Side-chain replacements in a minibinder against an Acinetobacter monooxygenase

A histidine sits on a helical face of the Acinetobacter antibiotic biosynthesis monooxygenase, with a hydrophobic patch on one side and a glutamate flanked by lysines on the other. This face was the target of an 80-residue minibinder, whose variants were each compared with the running best. All structures and binding outcomes described here were computed, and none rests on a measured affinity.

Target sequence: MYIVIFKATIRQLDSTYTEMAQKLRDKAIDQYHCVKFEACCENDFEIALSYWNSLEDIQRWQQDAEHLVAQHLGKEKWYQHFNIEICKIERTYSSTNRL

Starting binder sequence: NRNAGQWELSEEEYQRLYAALSPEGREALILMREFFEENADLDLDEEQRSEIYAIFFEIMMFNPEEARALGEAIVEANSQ

Backbone model:
Amino acid sequence: MYIVIFKATIRQLDSTYTEMAQKLRDKAIDQYHCVKFEACCENDFEIALSYWNSLEDIQRWQQDAEHLVAQHLGKEKWYQHFNIEICKIERTYSSTNRL
Amino acid sequence: NRNAGQWELSEEEYQRLYAALSPEGREALILMREFFEENADLDLDEEQRSEIYAIFFEIMMFNPEEARALGEAIVEANSQ
């Protein structure tokens, strides 16, 4: 399993950001086989995590037209800087006692 | 040539549109041009390019008249 780690410092968000971010999360899950998407924001710092079974699906997702436009707008308008890391998960440990 | 069927306005057409657009329309025009210049290495087909134009029109340009004028210019530039 692979994880894509997105980290960004917010410069300025607009109404376009919120709409595109929601649509892109839904599209990644519904059309590109993204397994799970998690995000949080504290002050001006954002982390988004997406989980994938294959690098091929990540590559297809990276070529999505709406994703490419959002990346461009992020670079030019929304983020002061951002970082993307694609990692392979070697081990998983979790607690499920409350199910 | 790497982006067959992509938006290709002549410099004259670009400057004419730029002069006629609102500040918001000008920002969208600049961002679209930069997008295709920065992503010239992508092997985008005609359907993907049309989708990108539509995304820029829908999300960046609030003025329907300007969106239509820009869309018409792009279609005309690609059809001969």
């Amino acid at each position: 399993m692979y994880i894509v780690i997105f980290k960004a410092t917010i410069r300025q968000l607009d109404s376009t950001y919120t709409e595109m971010a929601q649509k892109l999360r839904d599209k990644a899950i519904d059309q590109y086989h993204c397994v799970k998407f998690e995000a949080c924001c504290e002050n001006d710092f954002e982390i988004a995590l997406s989980y994938w079974n294959s690098l091929e699906d990540i590559q297809r997702w990276q070529q999505d037209a709406e994703h490419l436009v959002a990346q461009h707008l992020g670079k030019e308008k929304w983020y002061q800087h951002f970082n993307i890391e694609i990692c392979k998960i070697e081990r998983t440990y979790s607690s499920t006692n409350r199910l | 040539n790497r982006n067959a069927g992509q938006w290709e306005l002549s410099e004259e057409e670009y400057q004419r549109l730029y002069a006629a657009l609102s500040p918001e329309g000008r920002e969208a025009l600049i961002l679209m041009r930069e997008f295709f210049e920065e992503n010239a290495d992508l092997d985008l087909d005609e359907e993907q390019r049309s989708e990108i134009y539509a995304i820029f029109f829908e999300i960046m340009m609030f003025n329907p008249e300007e969106a239509r004028a820009l869309g018409e210019a792009i279609v005309e530039a690609n059809s001969q």

In the starting design, the binder's second helix laid Leu31 and Phe35 beside target His72, while binder Glu27, Glu34 and Glu38 faced the target's Lys75, Glu76 and Lys77. From the binder's third helix, Ile52, Ile55 and Phe56 gathered around target Val69.

Phe35Trp, in the second helix, gave a poorer predicted binder. The phenylalanine had rested against target Leu68, Val69 and His72, whereas the variant could not be placed reliably on the target. The larger indole may not have fitted that space.

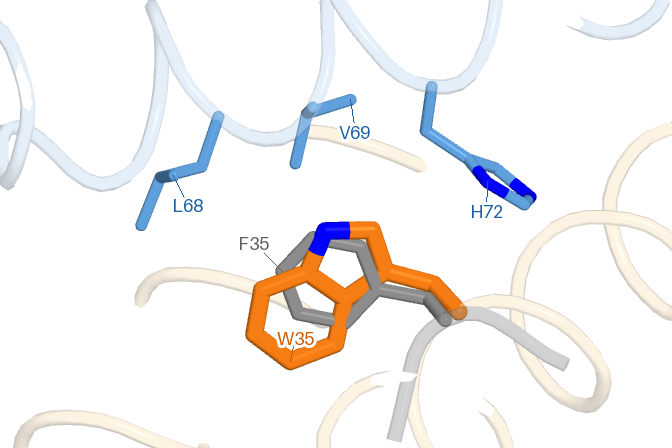
Phe35Trp beside target Leu68, Val69 and His72, with the old side chain in gray, the new one in orange and target residues in blue. Only one of the repeated predictions is pictured each time, with dashes for its possible hydrogen bonds; some don't hold up in repeat predictions, and the text doesn't count them.

With Glu51Tyr, in the third helix, predicted binding was weaker. The glutamate had leaned on target Ala65. The variant's binding position was uncertain, so no tyrosine contact could be blamed.

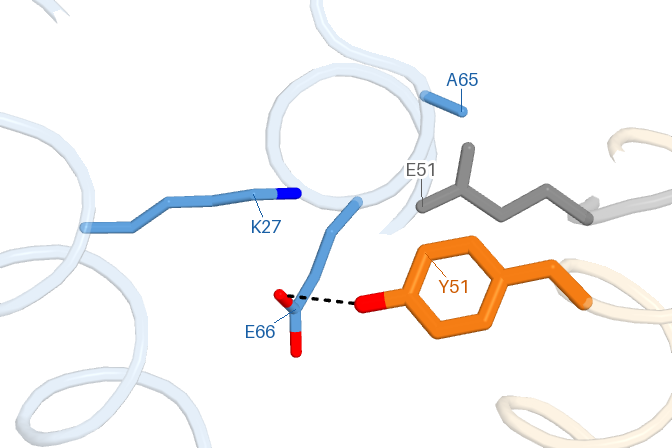
Glu51Tyr with target Lys27, Ala65 and Glu66.

Glu27Ala/Gln48Leu lowered predicted affinity. Binder Glu27 had formed a salt bridge with target Lys77, and Gln48, in the third helix, had grazed target Gln63 and Ala65. No dependable complex emerged for the variant. Losing the charge pair was a plausible cause, but the two replacements were not separated.

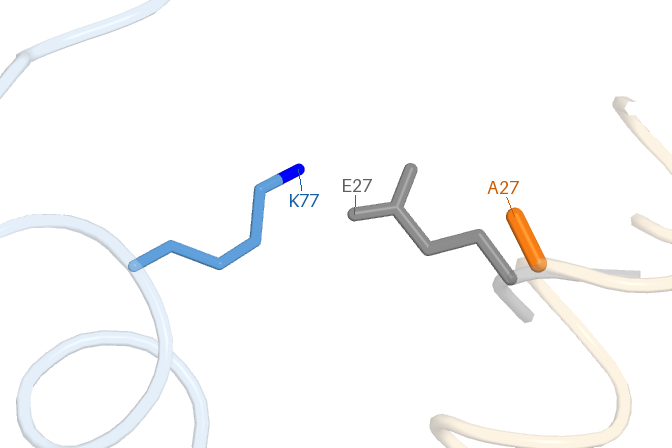
Glu27Ala near target Lys77, with the variant overlaid on the earlier design's pose.

Phe56Glu made a far poorer predicted binder. The third-helix ring had covered target Val69, and without it the model found no convincing arrangement. A carboxylate is costly to bury, and probably suited neither the valine nor the binder's neighbouring nonpolar residues.

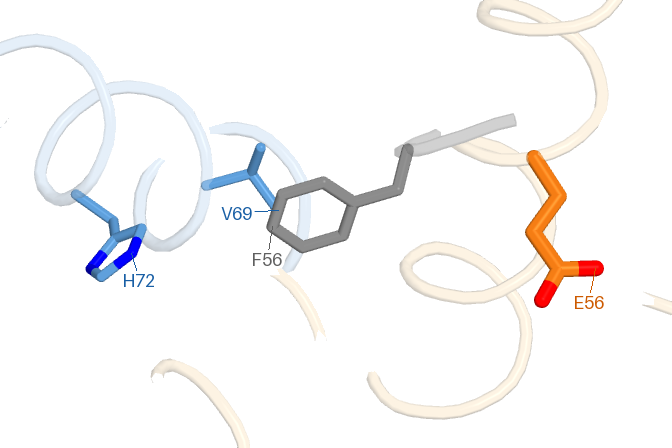
Phe56Glu overlaid on the earlier design's pose, with target Val69 and His72.

Glu51Gln/Ile59Leu, both in the third helix, left predicted binding about the same. Gln51 only brushed target Ala65. Leu59 still lay against target Thr16, but lacked the isoleucine's backbone hydrogen bond to it and the contact with target Met20. A new backbone hydrogen bond between binder Phe35 and target His72 may have compensated. Neither replacement was kept.

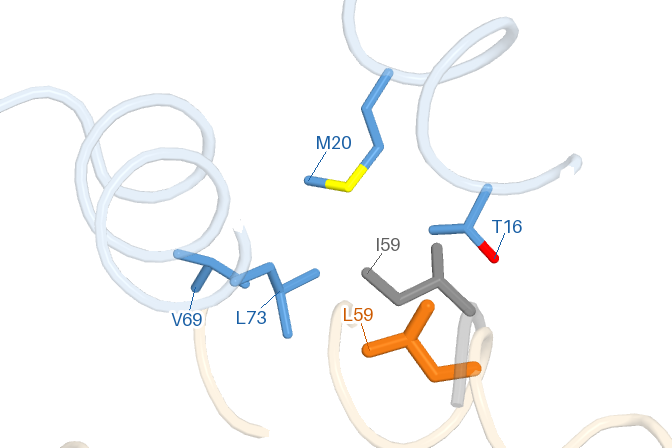
Ile59Leu with target Thr16, Met20, Val69 and Leu73.

For Phe35Met, predicted affinity was lower. The ring's contacts with target Leu68, Val69 and His72 gave way to an uncertain placement. Since methionine and tryptophan are both hydrophobic, shape seemed to matter here as well. The starting design remained the running best.

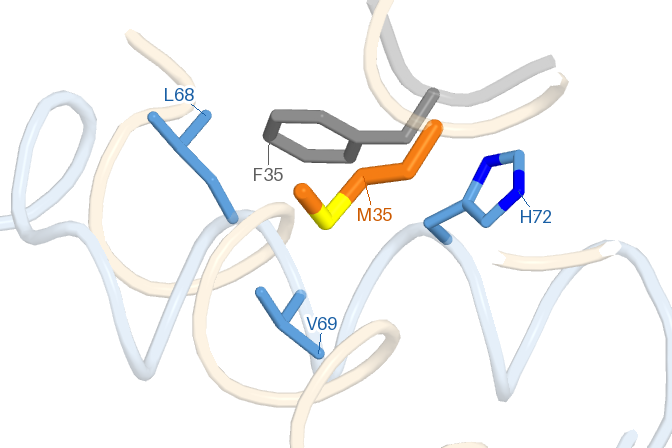
Phe35Met superimposed on the earlier design's pose, with target Leu68, Val69 and His72.

Glu34Ser, in the second helix, produced a better predicted binder. The glutamate had held its negative charge close to that of target Glu76. Serine instead formed a hydrogen bond with target His72, and binder Phe35 gained a backbone hydrogen bond to the same histidine. Trading repulsion for hydrogen bonding probably explained the gain, and this variant became the running best.

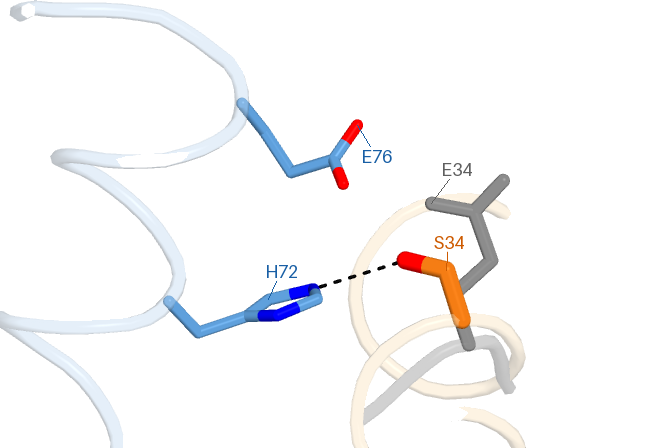
Glu34Ser with target His72 and Glu76.

Predicted binding was stronger with Glu38Gln/Asp45Ser. Binder Glu38 had also lain near target Glu76, whereas the glutamine formed hydrogen bonds with target Lys75 and Glu76. An amide keeps glutamate's reach, drops its charge and can donate to a carboxylate. Binder position 45, in a loop, had no lasting target contact before or after, so Gln38 was the likelier contributor, though it was not tested alone. Both replacements were carried forward.

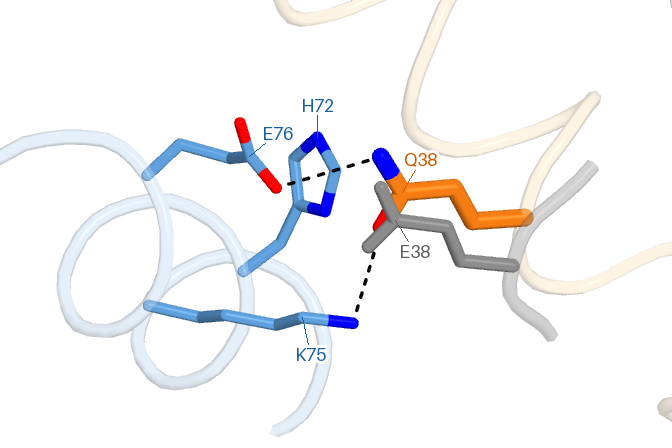
Glu38Gln with target His72, Lys75 and Glu76.

Met61Gly, in the loop after the third helix, gave far higher predicted affinity. Neither residue touched the target consistently, so contacts did not explain the result. Glycine permits backbone angles that other residues disfavor, and may have eased the turn. It joined the running best.

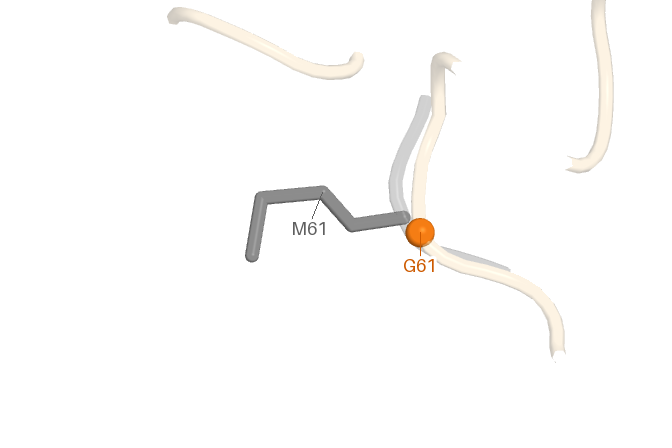
Met61Gly, with no target residue near enough to be drawn.

The Glu27Ser/Phe56Leu variant was a much poorer predicted binder. Serine gave up Glu27's salt bridge and packing with target Lys77, while Leu56 still met target Val69 with a smaller side chain. Either change could have been responsible, although both variants lacking Glu27 had now fared worse.

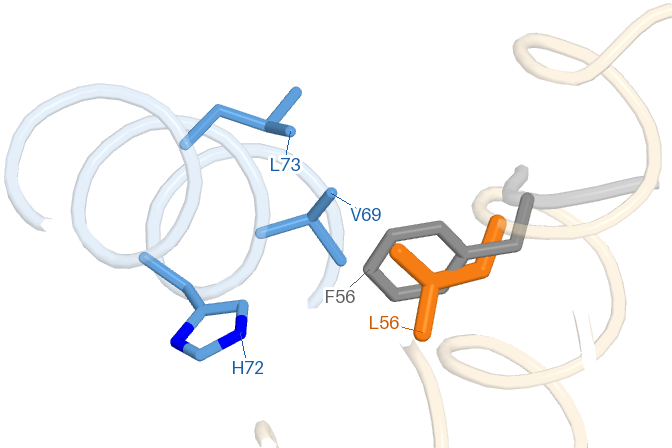
Phe56Leu with target Val69, His72 and Leu73.

Leu42Phe, in the loop between the second and third helices, made predicted binding far weaker. The leucine had only skimmed target Leu68, and the ring pressed against both target Gln63 and Leu68. Binder Phe35 and Ile59 gained contacts with target Val69 and Met20 respectively, and binder Glu58 formed a salt bridge with target Lys23, but Glu27 lost its packing against target Lys77. The added contacts may have reflected an unfavorable shift of the binder.

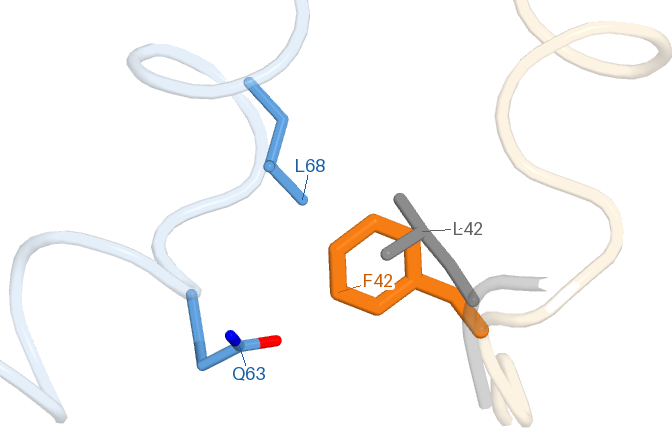
Leu42Phe with target Gln63 and Leu68.

In the same loop, Leu44Trp sharply lowered predicted affinity. Tryptophan settled on target Leu68, which the leucine had scarcely reached. Binder Phe35 and Ile59 again picked up target Val69 and Met20, while Glu27 lost its packing against target Lys77 and Gln48 lost a hydrogen bond to the backbone of target Gln63. A bulky ring in this loop may have altered how the helices sat.

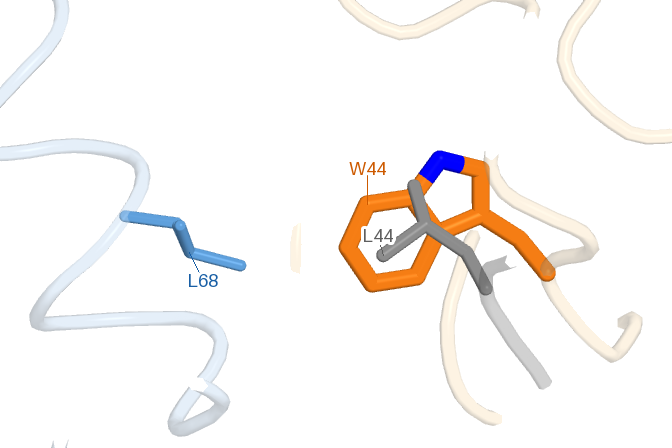
Leu44Trp with target Leu68.

Phe35Val yielded a far poorer predicted binder. In the running best, the ring touched target Leu68 and His72, while valine touched Val69 and His72. Hydrogen bonds were lost from binder positions 31 and 35 to target His72 and from Gln38 to target Glu76, as was Glu27's packing against target Lys77. New contacts of binder Gln38 with target His72 and Leu42 with target Gln63, plus a salt bridge from binder Glu51 to target Lys27, did not make up the difference. Phenylalanine's shape apparently helped to align its neighbours.

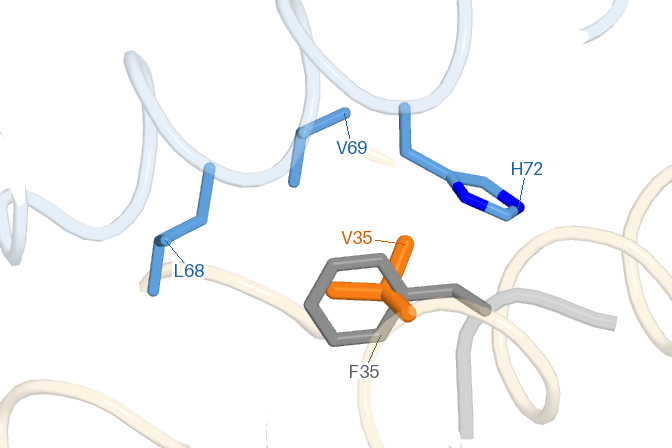
Phe35Val with target Leu68, Val69 and His72.

Predicted binding was much weaker with Leu42Ile. Isoleucine lay more firmly on target Leu68, binder Phe35 and Ile59 gained target Val69 and Met20, and Glu27 again stopped packing against target Lys77. Isoleucine is no larger than leucine, so bulk alone could not explain position 42. Branching next to the backbone may have constrained the loop.

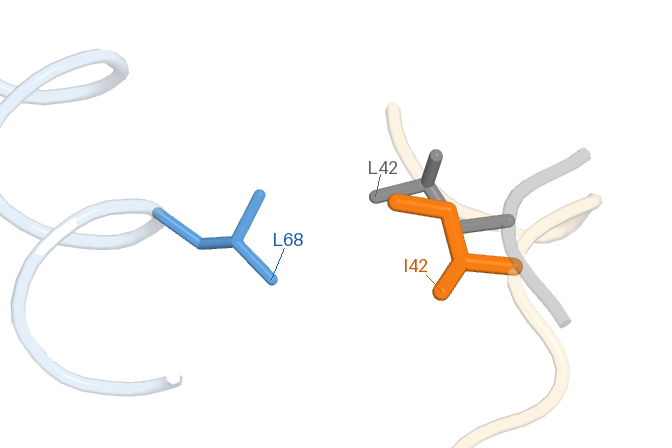
Leu42Ile with target Leu68.

Leu42Met/Leu44Arg left predicted affinity essentially unchanged. Met42 made no persistent target contact, Arg44 grazed target Leu68 as the leucine had, and binder Ile52 lost its contact with target Val69. The loop seemed to tolerate flexible side chains that did not press on Leu68. The running best was retained.

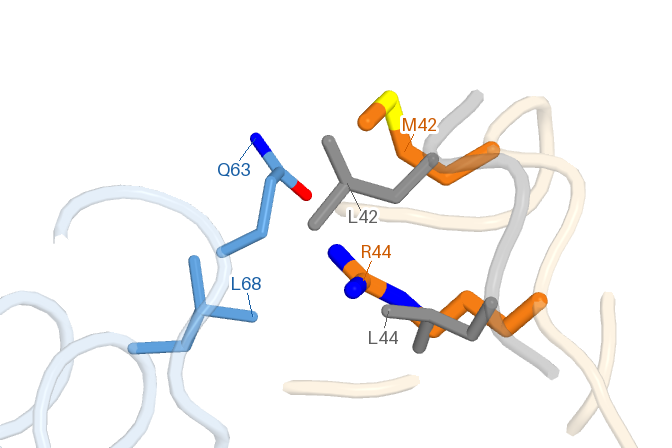
Leu42Met/Leu44Arg with target Gln63 and Leu68.

Gln48Thr/Val75Ile was a comparable predicted binder and was not adopted. Threonine exchanged the glutamine's hydrogen bond to the backbone of target Gln63 for packing against target Ala65. Binder position 75, in the fourth helix, had no steady contact either way. Glu27 lost its packing against target Lys77 here too, so that loss alone was unlikely to explain the earlier large drops.

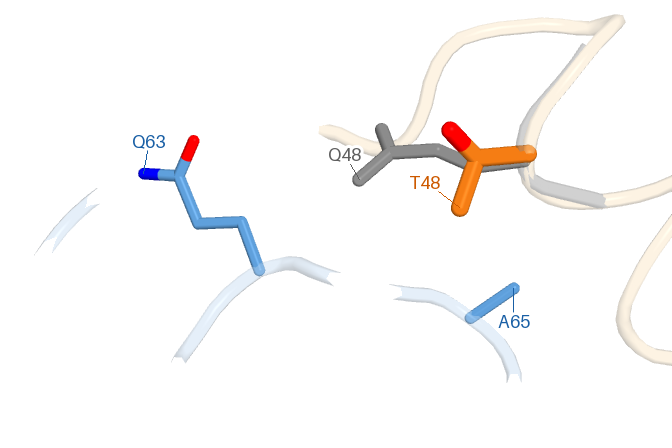
Gln48Thr with target Gln63 and Ala65.

The best design overall carried Glu34Ser/Glu38Gln/Asp45Ser/Met61Gly. It was a far better predicted binder than the start, and its interface was modelled with confidence.

Final binder sequence: NRNAGQWELSEEEYQRLYAALSPEGREALILMRSFFEQNADLDLSEEQRSEIYAIFFEIMGFNPEEARALGEAIVEANSQ

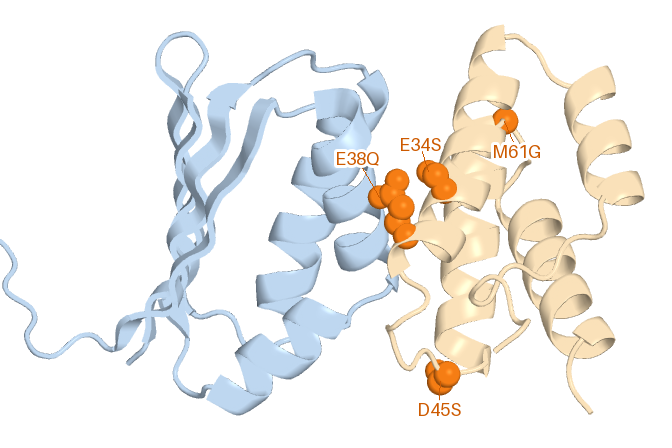
The final complex, with the target in pale blue, the binder in pale orange and side chains that differ from the start as orange spheres.

For this target, the predictions favored a hydrophobic centre, with binder Phe35 against target Leu68 and His72, Leu31 against target Leu73, and Ile52, Ile55 and Phe56 around target Val69. Phenylalanine outperformed larger, smaller and more flexible residues at position 35, and an acid at position 56 was strongly disfavored. Near target His72 and Glu76, they favored neutral hydrogen-bonding side chains such as binder Ser34 and Gln38 over glutamates, while Glu27 appeared worth keeping opposite target Lys77. In the binder's loops, they favored glycine at position 61 and only light contact with target Leu68, avoiding aromatic rings at positions 42 and 44 and isoleucine at 42.